# Reading an antibody interface with a Striga TF-B3 domain protein

The target is a TF-B3 domain-containing protein from Striga: MPAPLKRFFTVISNPGSRTMRLPLGLVHEYMLLVPLQCTLTTREGRTYEVTIRGNGEWIAFDEGWADFVAAEDIKSEYYLWFDRNSLREFVVTVIEENAVERKPSFLLP

The starting binder is an antibody Fv: VH: QITLKESGPTLVKPTQTLTLTCTFSGFSVSKDDIQASWIRQPPGKALEWLASIYDDDEKDYNPSLKSRLTVTKDTSKNQVVLTMTNMDPVDTATYYCARIYRRYLDYWGQGTLVTVSS VL: DIQMTQSPSSLSTSVGDRVTITCRASQDVKKYLAWYQQKPGKAPKLLIYDATKLQSGVASRFSGSGSGTDFTFTISSLQPEDVATYFCQQSRRKSWTFGQGTKLEIK

Numbering is sequential along each chain. The site includes a target loop from S13 to R21, strand residues R53, W58, D62 and E63, and a helix bearing A66, D67 and A70. Initially, the heavy chain covers the loop, while the light chain faces the acidic E63 and D67.

The structures and binding effects described here, however plausible, are computed and have not been measured. Each step is made on, and compared with, the best design so far, called the incumbent.

## The heavy chain along the target loop

Suppose heavy-chain D56E is introduced. What happens to binding? Probably very little, so the incumbent stays. In CDR-H2, the aspartate forms a salt bridge with target R21, whereas the longer glutamate only rests against it. Elsewhere, heavy-chain R103 meets the like-charged target R18, and light-chain K31 loses its packing against target D67, with no clear net effect.

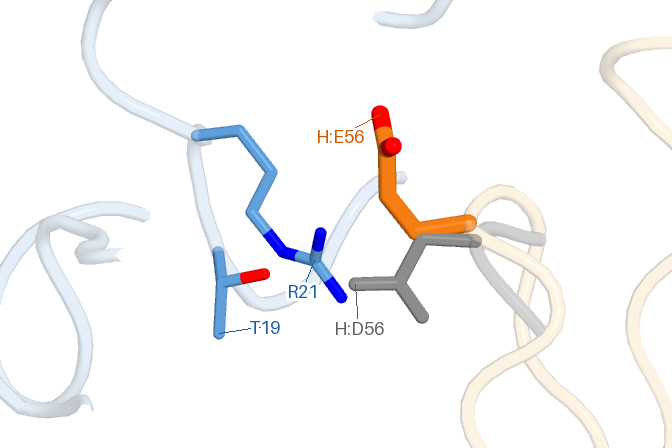
Heavy-chain D56E beside target T19 and R21, with the old side chain gray, the new one orange and target residues blue. These views use one predicted model apiece and draw its polar contacts as dashes; a bond that most other predictions lack is treated as absent in the text.

Which direction does binding move with heavy-chain D32Y? Upward, in the prediction, and this design becomes the incumbent. The CDR-H1 residue keeps its backbone hydrogen bond to target N14, but its packing shifts from N14 to S13. The broad aromatic ring plausibly covers this end of the loop better than a small carboxylate does.

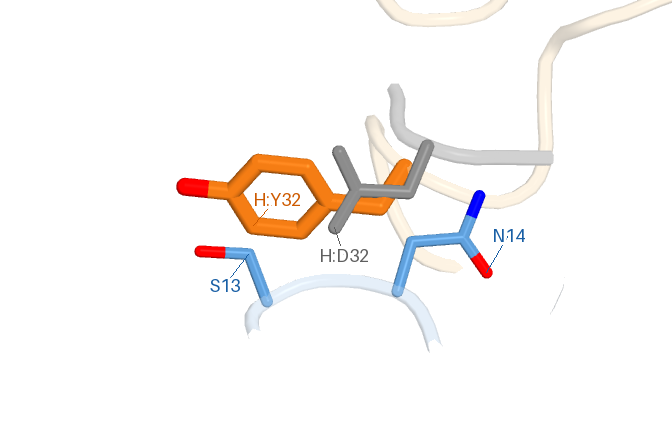
Heavy-chain D32Y with target S13 and N14.

## Light-chain CDR-L1 and CDR-L3

Does light-chain K30R hurt binding? No, predicted binding is essentially unchanged, and the incumbent stands. The CDR-L1 lysine lies against target E63 and forms a salt bridge with it. Arginine gives up the packing but retains the bridge, suggesting that either positive side chain serves.

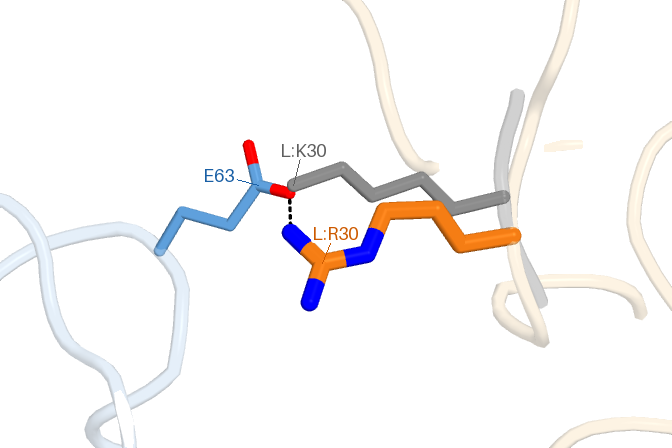
Light-chain K30R with target E63.

If I introduce light-chain S95T, does binding go down? No, it is expected to hold steady, and serine stays. Neither residue makes a lasting target contact from this CDR-L3 position, so threonine's extra methyl group apparently has nothing to engage.

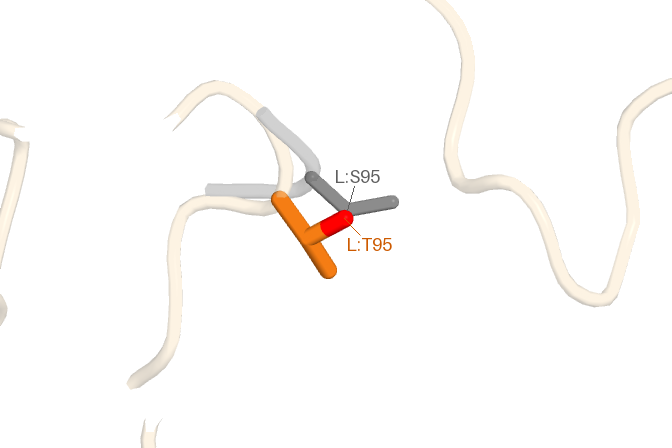
Light-chain S95T, with no target residue near enough to draw.

## Around heavy-chain CDR-H3 and CDR-H2

How does heavy-chain Y101L affect the thermodynamic favourability of binding? It is predicted to fall sharply, and the substitution is dropped. The CDR-H3 tyrosine lies against target G16, which leucine only grazes. Glycine leaves its backbone exposed, a surface that a flat ring probably covers better than a branched side chain. Target R18 also loses its hydrogen bond with heavy-chain Y54 and its salt bridge with heavy-chain D60.

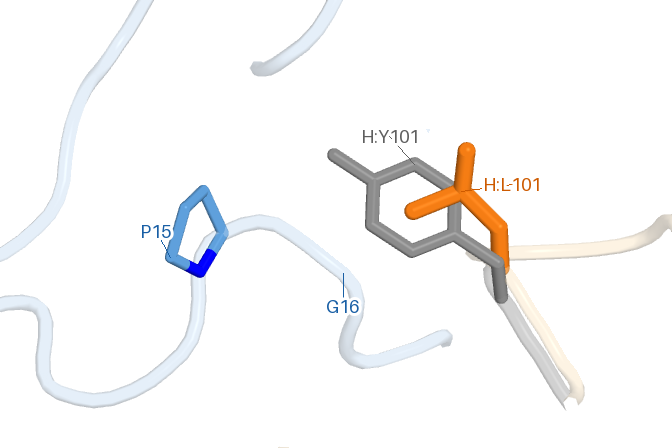
Heavy-chain Y101L with target P15 and G16.

How would you characterise the impact of heavy-chain R103K plus light-chain K30A on the bound state? The modelled bound state is destabilised, and neither is kept. Heavy-chain R103 brushes target D62 and E63, while lysine finds no consistent contact. Light-chain A30 lacks the charge and reach to engage target E63, and light-chain Y32 stops packing there too. The lost salt bridge is a plausible cause, but this step cannot separate the substitutions.

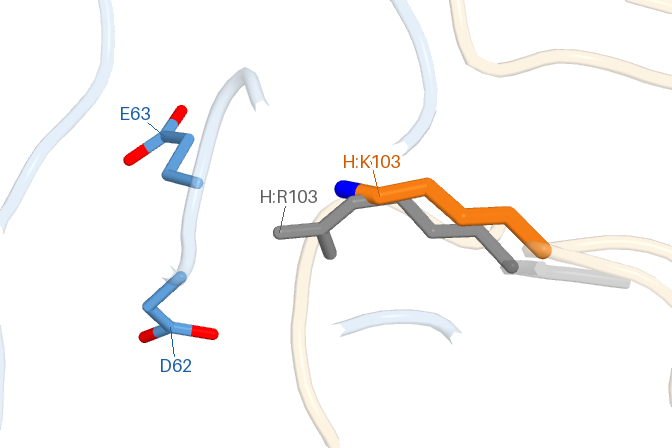
Heavy-chain R103K with target D62 and E63.

Suppose the binder receives heavy-chain D55E. What happens to binding? It probably weakens, so aspartate remains. This CDR-H2 aspartate hydrogen-bonds to target N14 and S17 and fits closely against S17. Glutamate keeps only the S17 hydrogen bond, and heavy-chain Y54 loses its bond to target R18. With charge unchanged, the extra length is the likely problem.

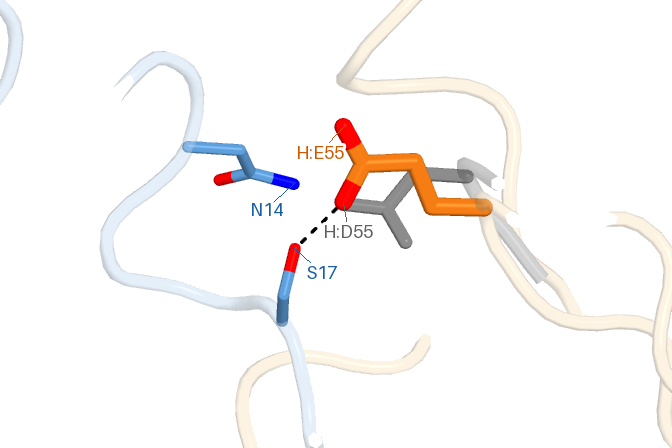
Heavy-chain D55E with target N14 and S17.

Which way does binding move with heavy-chain I100S and R102F together? Steeply downward, by prediction, and both are discarded. In the incumbent's CDR-H3, I100 only skims target G16. R102 hydrogen-bonds to the backbone of target P15, pairs backbone to backbone with G16, and nestles against G16, A66 and A70. The variant cannot be placed reliably, so its contacts are unknown. Losing an arginine that spans loop and helix could explain the result, although neither substitution is tested alone.

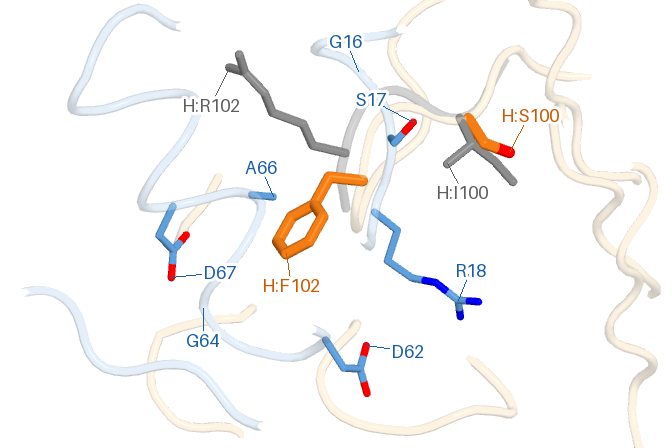
Heavy-chain R102F and I100S laid onto the earlier design's pose, with target G16, S17, R18, D62, G64, A66 and D67.

Does heavy-chain R103Y combined with light-chain K30R hurt binding? No, it is predicted to help, and both enter the incumbent. Where heavy-chain R103 hardly reaches target D62 and E63, tyrosine settles against R18, A66 and D67 and hydrogen-bonds to the backbone of G64 and A66. Light-chain R30 keeps the salt bridge to target E63, and light-chain R93 gains one, although heavy-chain Y54 and E58 release target R18. Since K30R alone changes little, the tyrosine probably supplies the gain by combining a packing surface with hydrogen bonding.

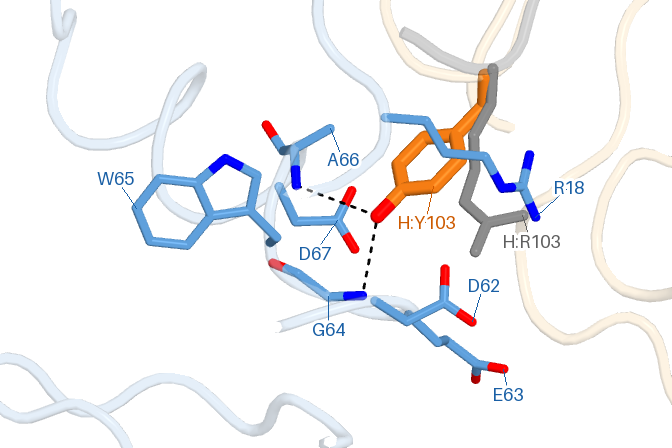
Heavy-chain R103Y with target R18 and D62 through D67.

If I introduce heavy-chain Y101L into this new incumbent, does binding go down? Yes, predicted binding drops, and tyrosine stays. Leucine again makes only glancing contact with target G16, where the ring sits snugly. The preference for tyrosine thus holds in both backgrounds.

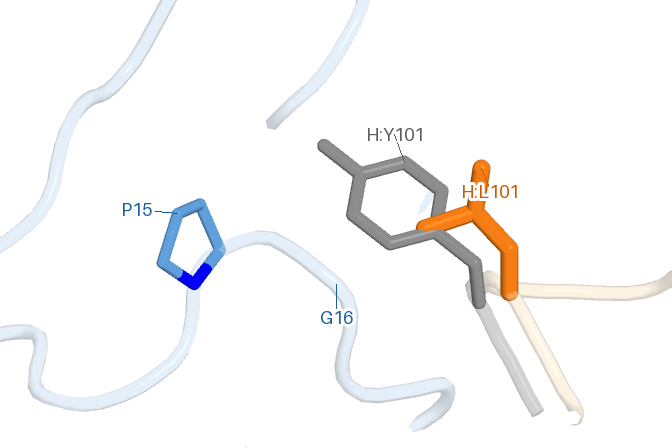
Heavy-chain Y101L beside target P15 and G16.

How do heavy-chain R102Y and Y104D together affect the favourability of binding? It is computed to fall a long way, and the incumbent is retained. R102 normally engages both the target loop and the helix, whereas Y104 has no stable target contact. No dependable placement emerges for the variant. The missing arginine is a reasonable suspect, but the new charge at position 104 might also disturb CDR-H3.

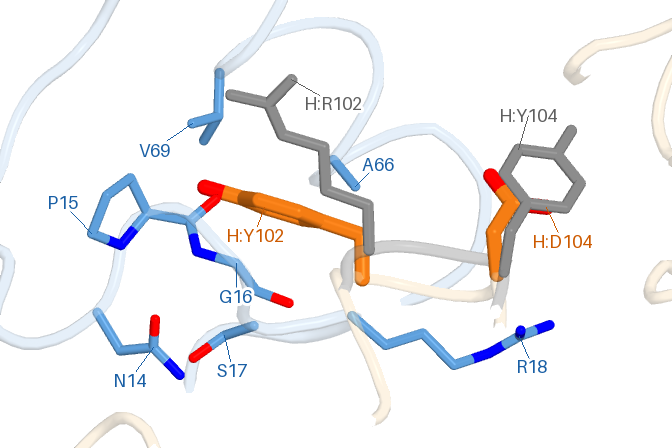
Heavy-chain R102Y and Y104D laid onto the earlier design's pose, with target N14 through R18, A66 and V69.

What is the impact of heavy-chain E58D on the bound state? Its predicted stability is about the same, so glutamate stays. In this incumbent, the CDR-H2 residue has only marginal contact with target R21 and W58. Aspartate is similarly loose against those residues and target R53, so shortening the side chain seems to sacrifice little.

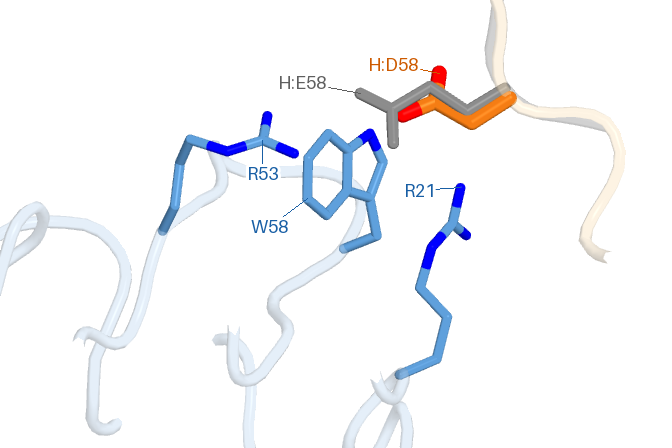
Heavy-chain E58D with target R21, R53 and W58.

Suppose heavy-chain R102K is introduced. What happens to binding? It is expected to weaken greatly, and arginine is kept. Lysine preserves the charge, the hydrogen bonds to target P15 and G16, and the packing against G16 and A66. Only the contact with target A70 disappears. Arginine's longer reach and flat guanidinium group may fit the helix better, though the contacts do not fully explain so large an effect.

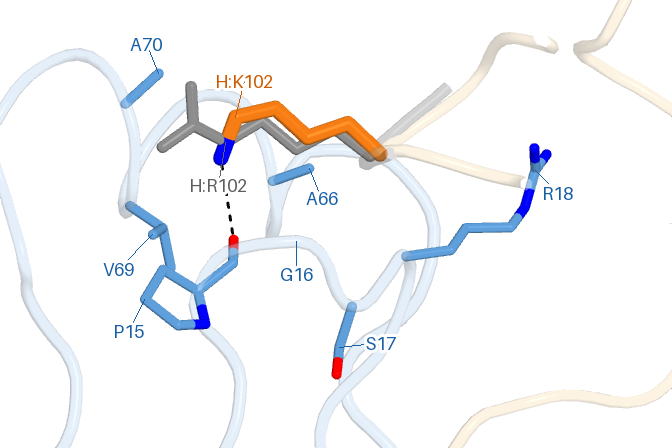
Heavy-chain R102K with target P15 through R18, A66, V69 and A70.

## CDR-L1 at the helix, CDR-H1 at the loop

Which direction does binding take with light-chain Y32H? Downward, as modelled, so the substitution is set aside. Tyrosine hydrogen-bonds to target D67 and presses against E63 and D67. Histidine retains only the hydrogen bond, suggesting that the larger ring's coverage matters. Light-chain K31 also loses its salt bridge to target D67, and heavy-chain Y103 its hydrogen bond to target A66.

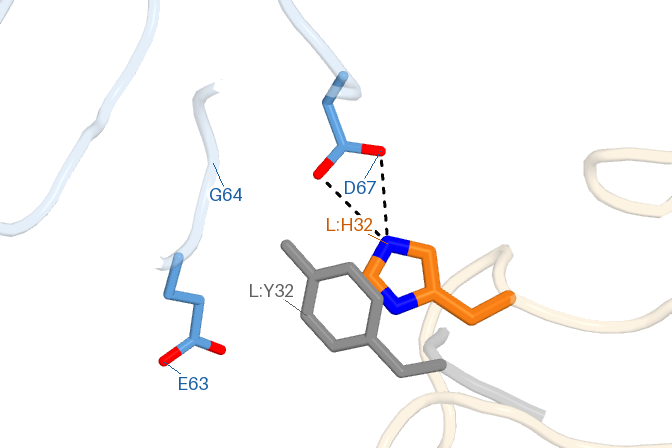
Light-chain Y32H with target E63, G64 and D67.

Does heavy-chain Q35N hurt binding? Yes, predicted binding suffers badly, and glutamine remains. Its amide hydrogen-bonds to the backbone of target G16, whereas asparagine merely brushes target N14. The same functional group, on a side chain one carbon shorter, apparently cannot reach its partner.

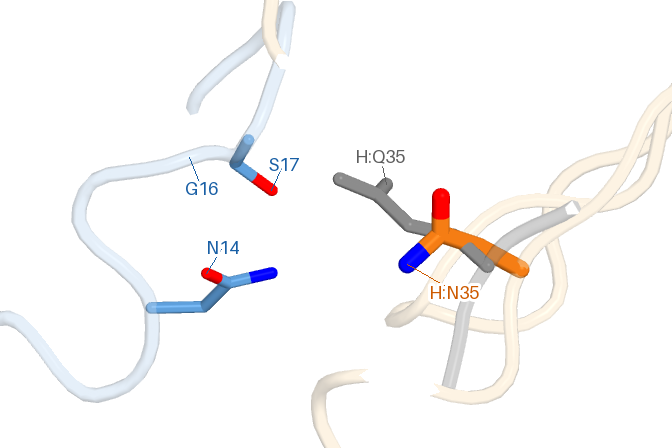
Heavy-chain Q35N with target N14, G16 and S17.

## CDR-L3 and the target's arginines

If I introduce light-chain S91R, does binding go down? Yes, it is predicted to drop steeply, and serine is retained. A backbone hydrogen bond to target R18 gives way to a positive charge close to that same arginine. Heavy-chain Y103 also loses its hydrogen bond to target A66. Repulsion and added bulk probably outweigh the packing gained elsewhere, against target P15 and D67.

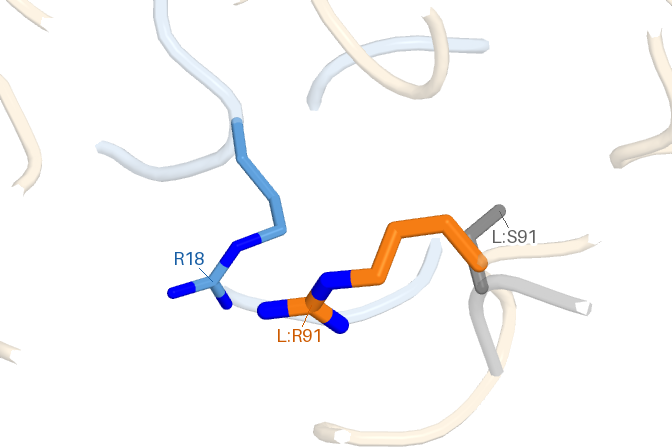
Light-chain S91R with target R18.

How is the favourability of binding affected by light-chain K94R? It rises in the prediction, making this design the incumbent. Lysine sits near the like-charged target R53 without a compensating target contact. Arginine is near both target R18 and R53, but it also lies against R53 and forms a salt bridge with D62, which plausibly outweighs the repulsion. Target R18 gains packing from heavy-chain Y54 and a backbone hydrogen bond from light-chain R92, while light-chain R93 loses its bridge to target E63.

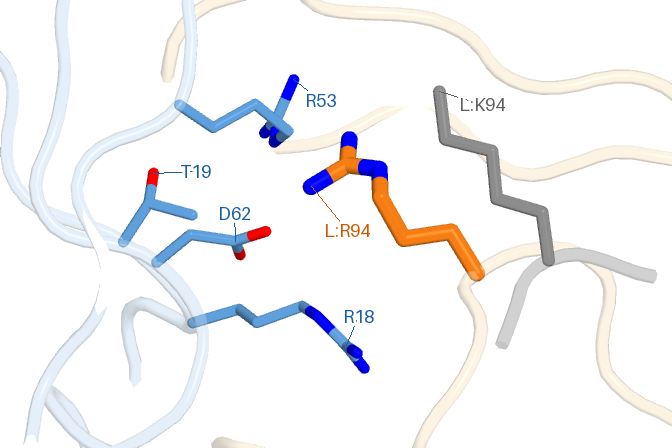
Light-chain K94R with target R18, T19, R53 and D62.

How would you characterise the effect of light-chain R94Y on the bound state? The modelled complex is strongly destabilised, so arginine stays. Tyrosine removes the like-charge pairing, rests against target R18 and R53, and hydrogen-bonds to R53. However, the salt bridge to target D62 is gone, as are the backbone hydrogen bonds from light-chain S91 and R92 to target R18. Those polar contacts appear to be worth more than the ring's new ones.

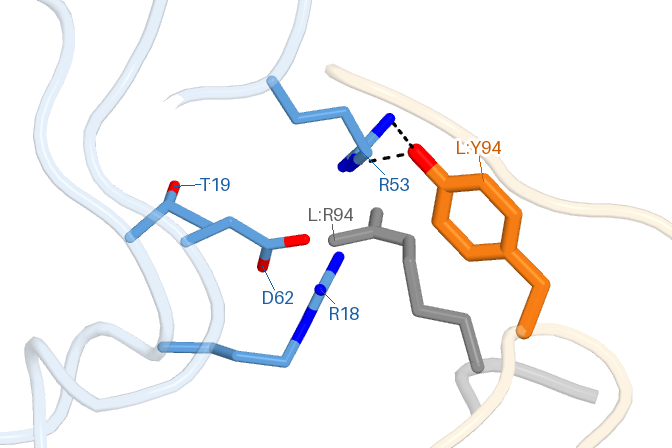
Light-chain R94Y with target R18, T19, R53 and D62.

## The whole interface

The best design carries heavy-chain D32Y and R103Y with light-chain K30R and K94R. It is predicted to bind far better than the starting design, and its interface is modelled with confidence.

Its sequence is: VH: QITLKESGPTLVKPTQTLTLTCTFSGFSVSKYDIQASWIRQPPGKALEWLASIYDDDEKDYNPSLKSRLTVTKDTSKNQVVLTMTNMDPVDTATYYCARIYRYYLDYWGQGTLVTVSS VL: DIQMTQSPSSLSTSVGDRVTITCRASQDVRKYLAWYQQKPGKAPKLLIYDATKLQSGVASRFSGSGSGTDFTFTISSLQPEDVATYFCQQSRRRSWTFGQGTKLEIK

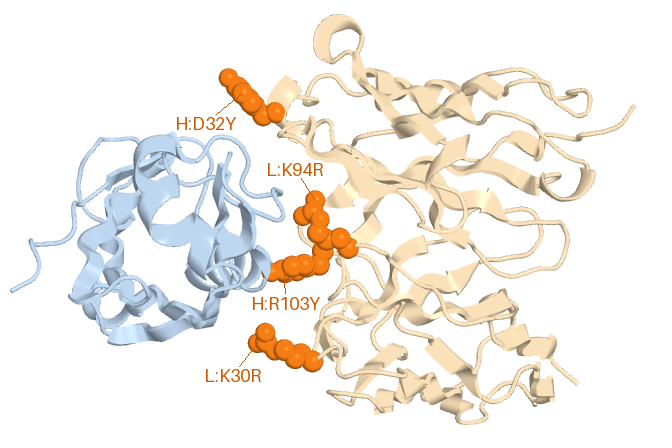
The whole final complex, with the target pale blue, the binder pale orange and side chains that differ from the start as orange spheres.

Along the target loop, the predictions favor side chains of particular length and shape. In the heavy chain, these are Q35 reaching the backbone of target G16, Y101 covering that glycine, D55 bonding to target N14 and S17, and Y32 lying against target S13. Between loop and helix, they favor heavy-chain R102 and Y103, which each combine packing with hydrogen bonds to the target backbone.

At the acidic patch, they favor tyrosine at light-chain position 32, arginine at light-chain position 94 to reach target D62, and probably either lysine or arginine at light-chain position 30 for target E63. Heavy-chain positions 56 and 58 and light-chain position 95 tolerate the conservative substitutions tried, without predicted gain.

The predictions argue against a bulky positive residue at light-chain position 91 beside target R18, and against trading the D62 salt bridge for aromatic packing. They also caution against treating similar residues as interchangeable around the target loop, where heavy-chain Q35N, D55E and R102K each preserve chemical class yet weaken modelled binding.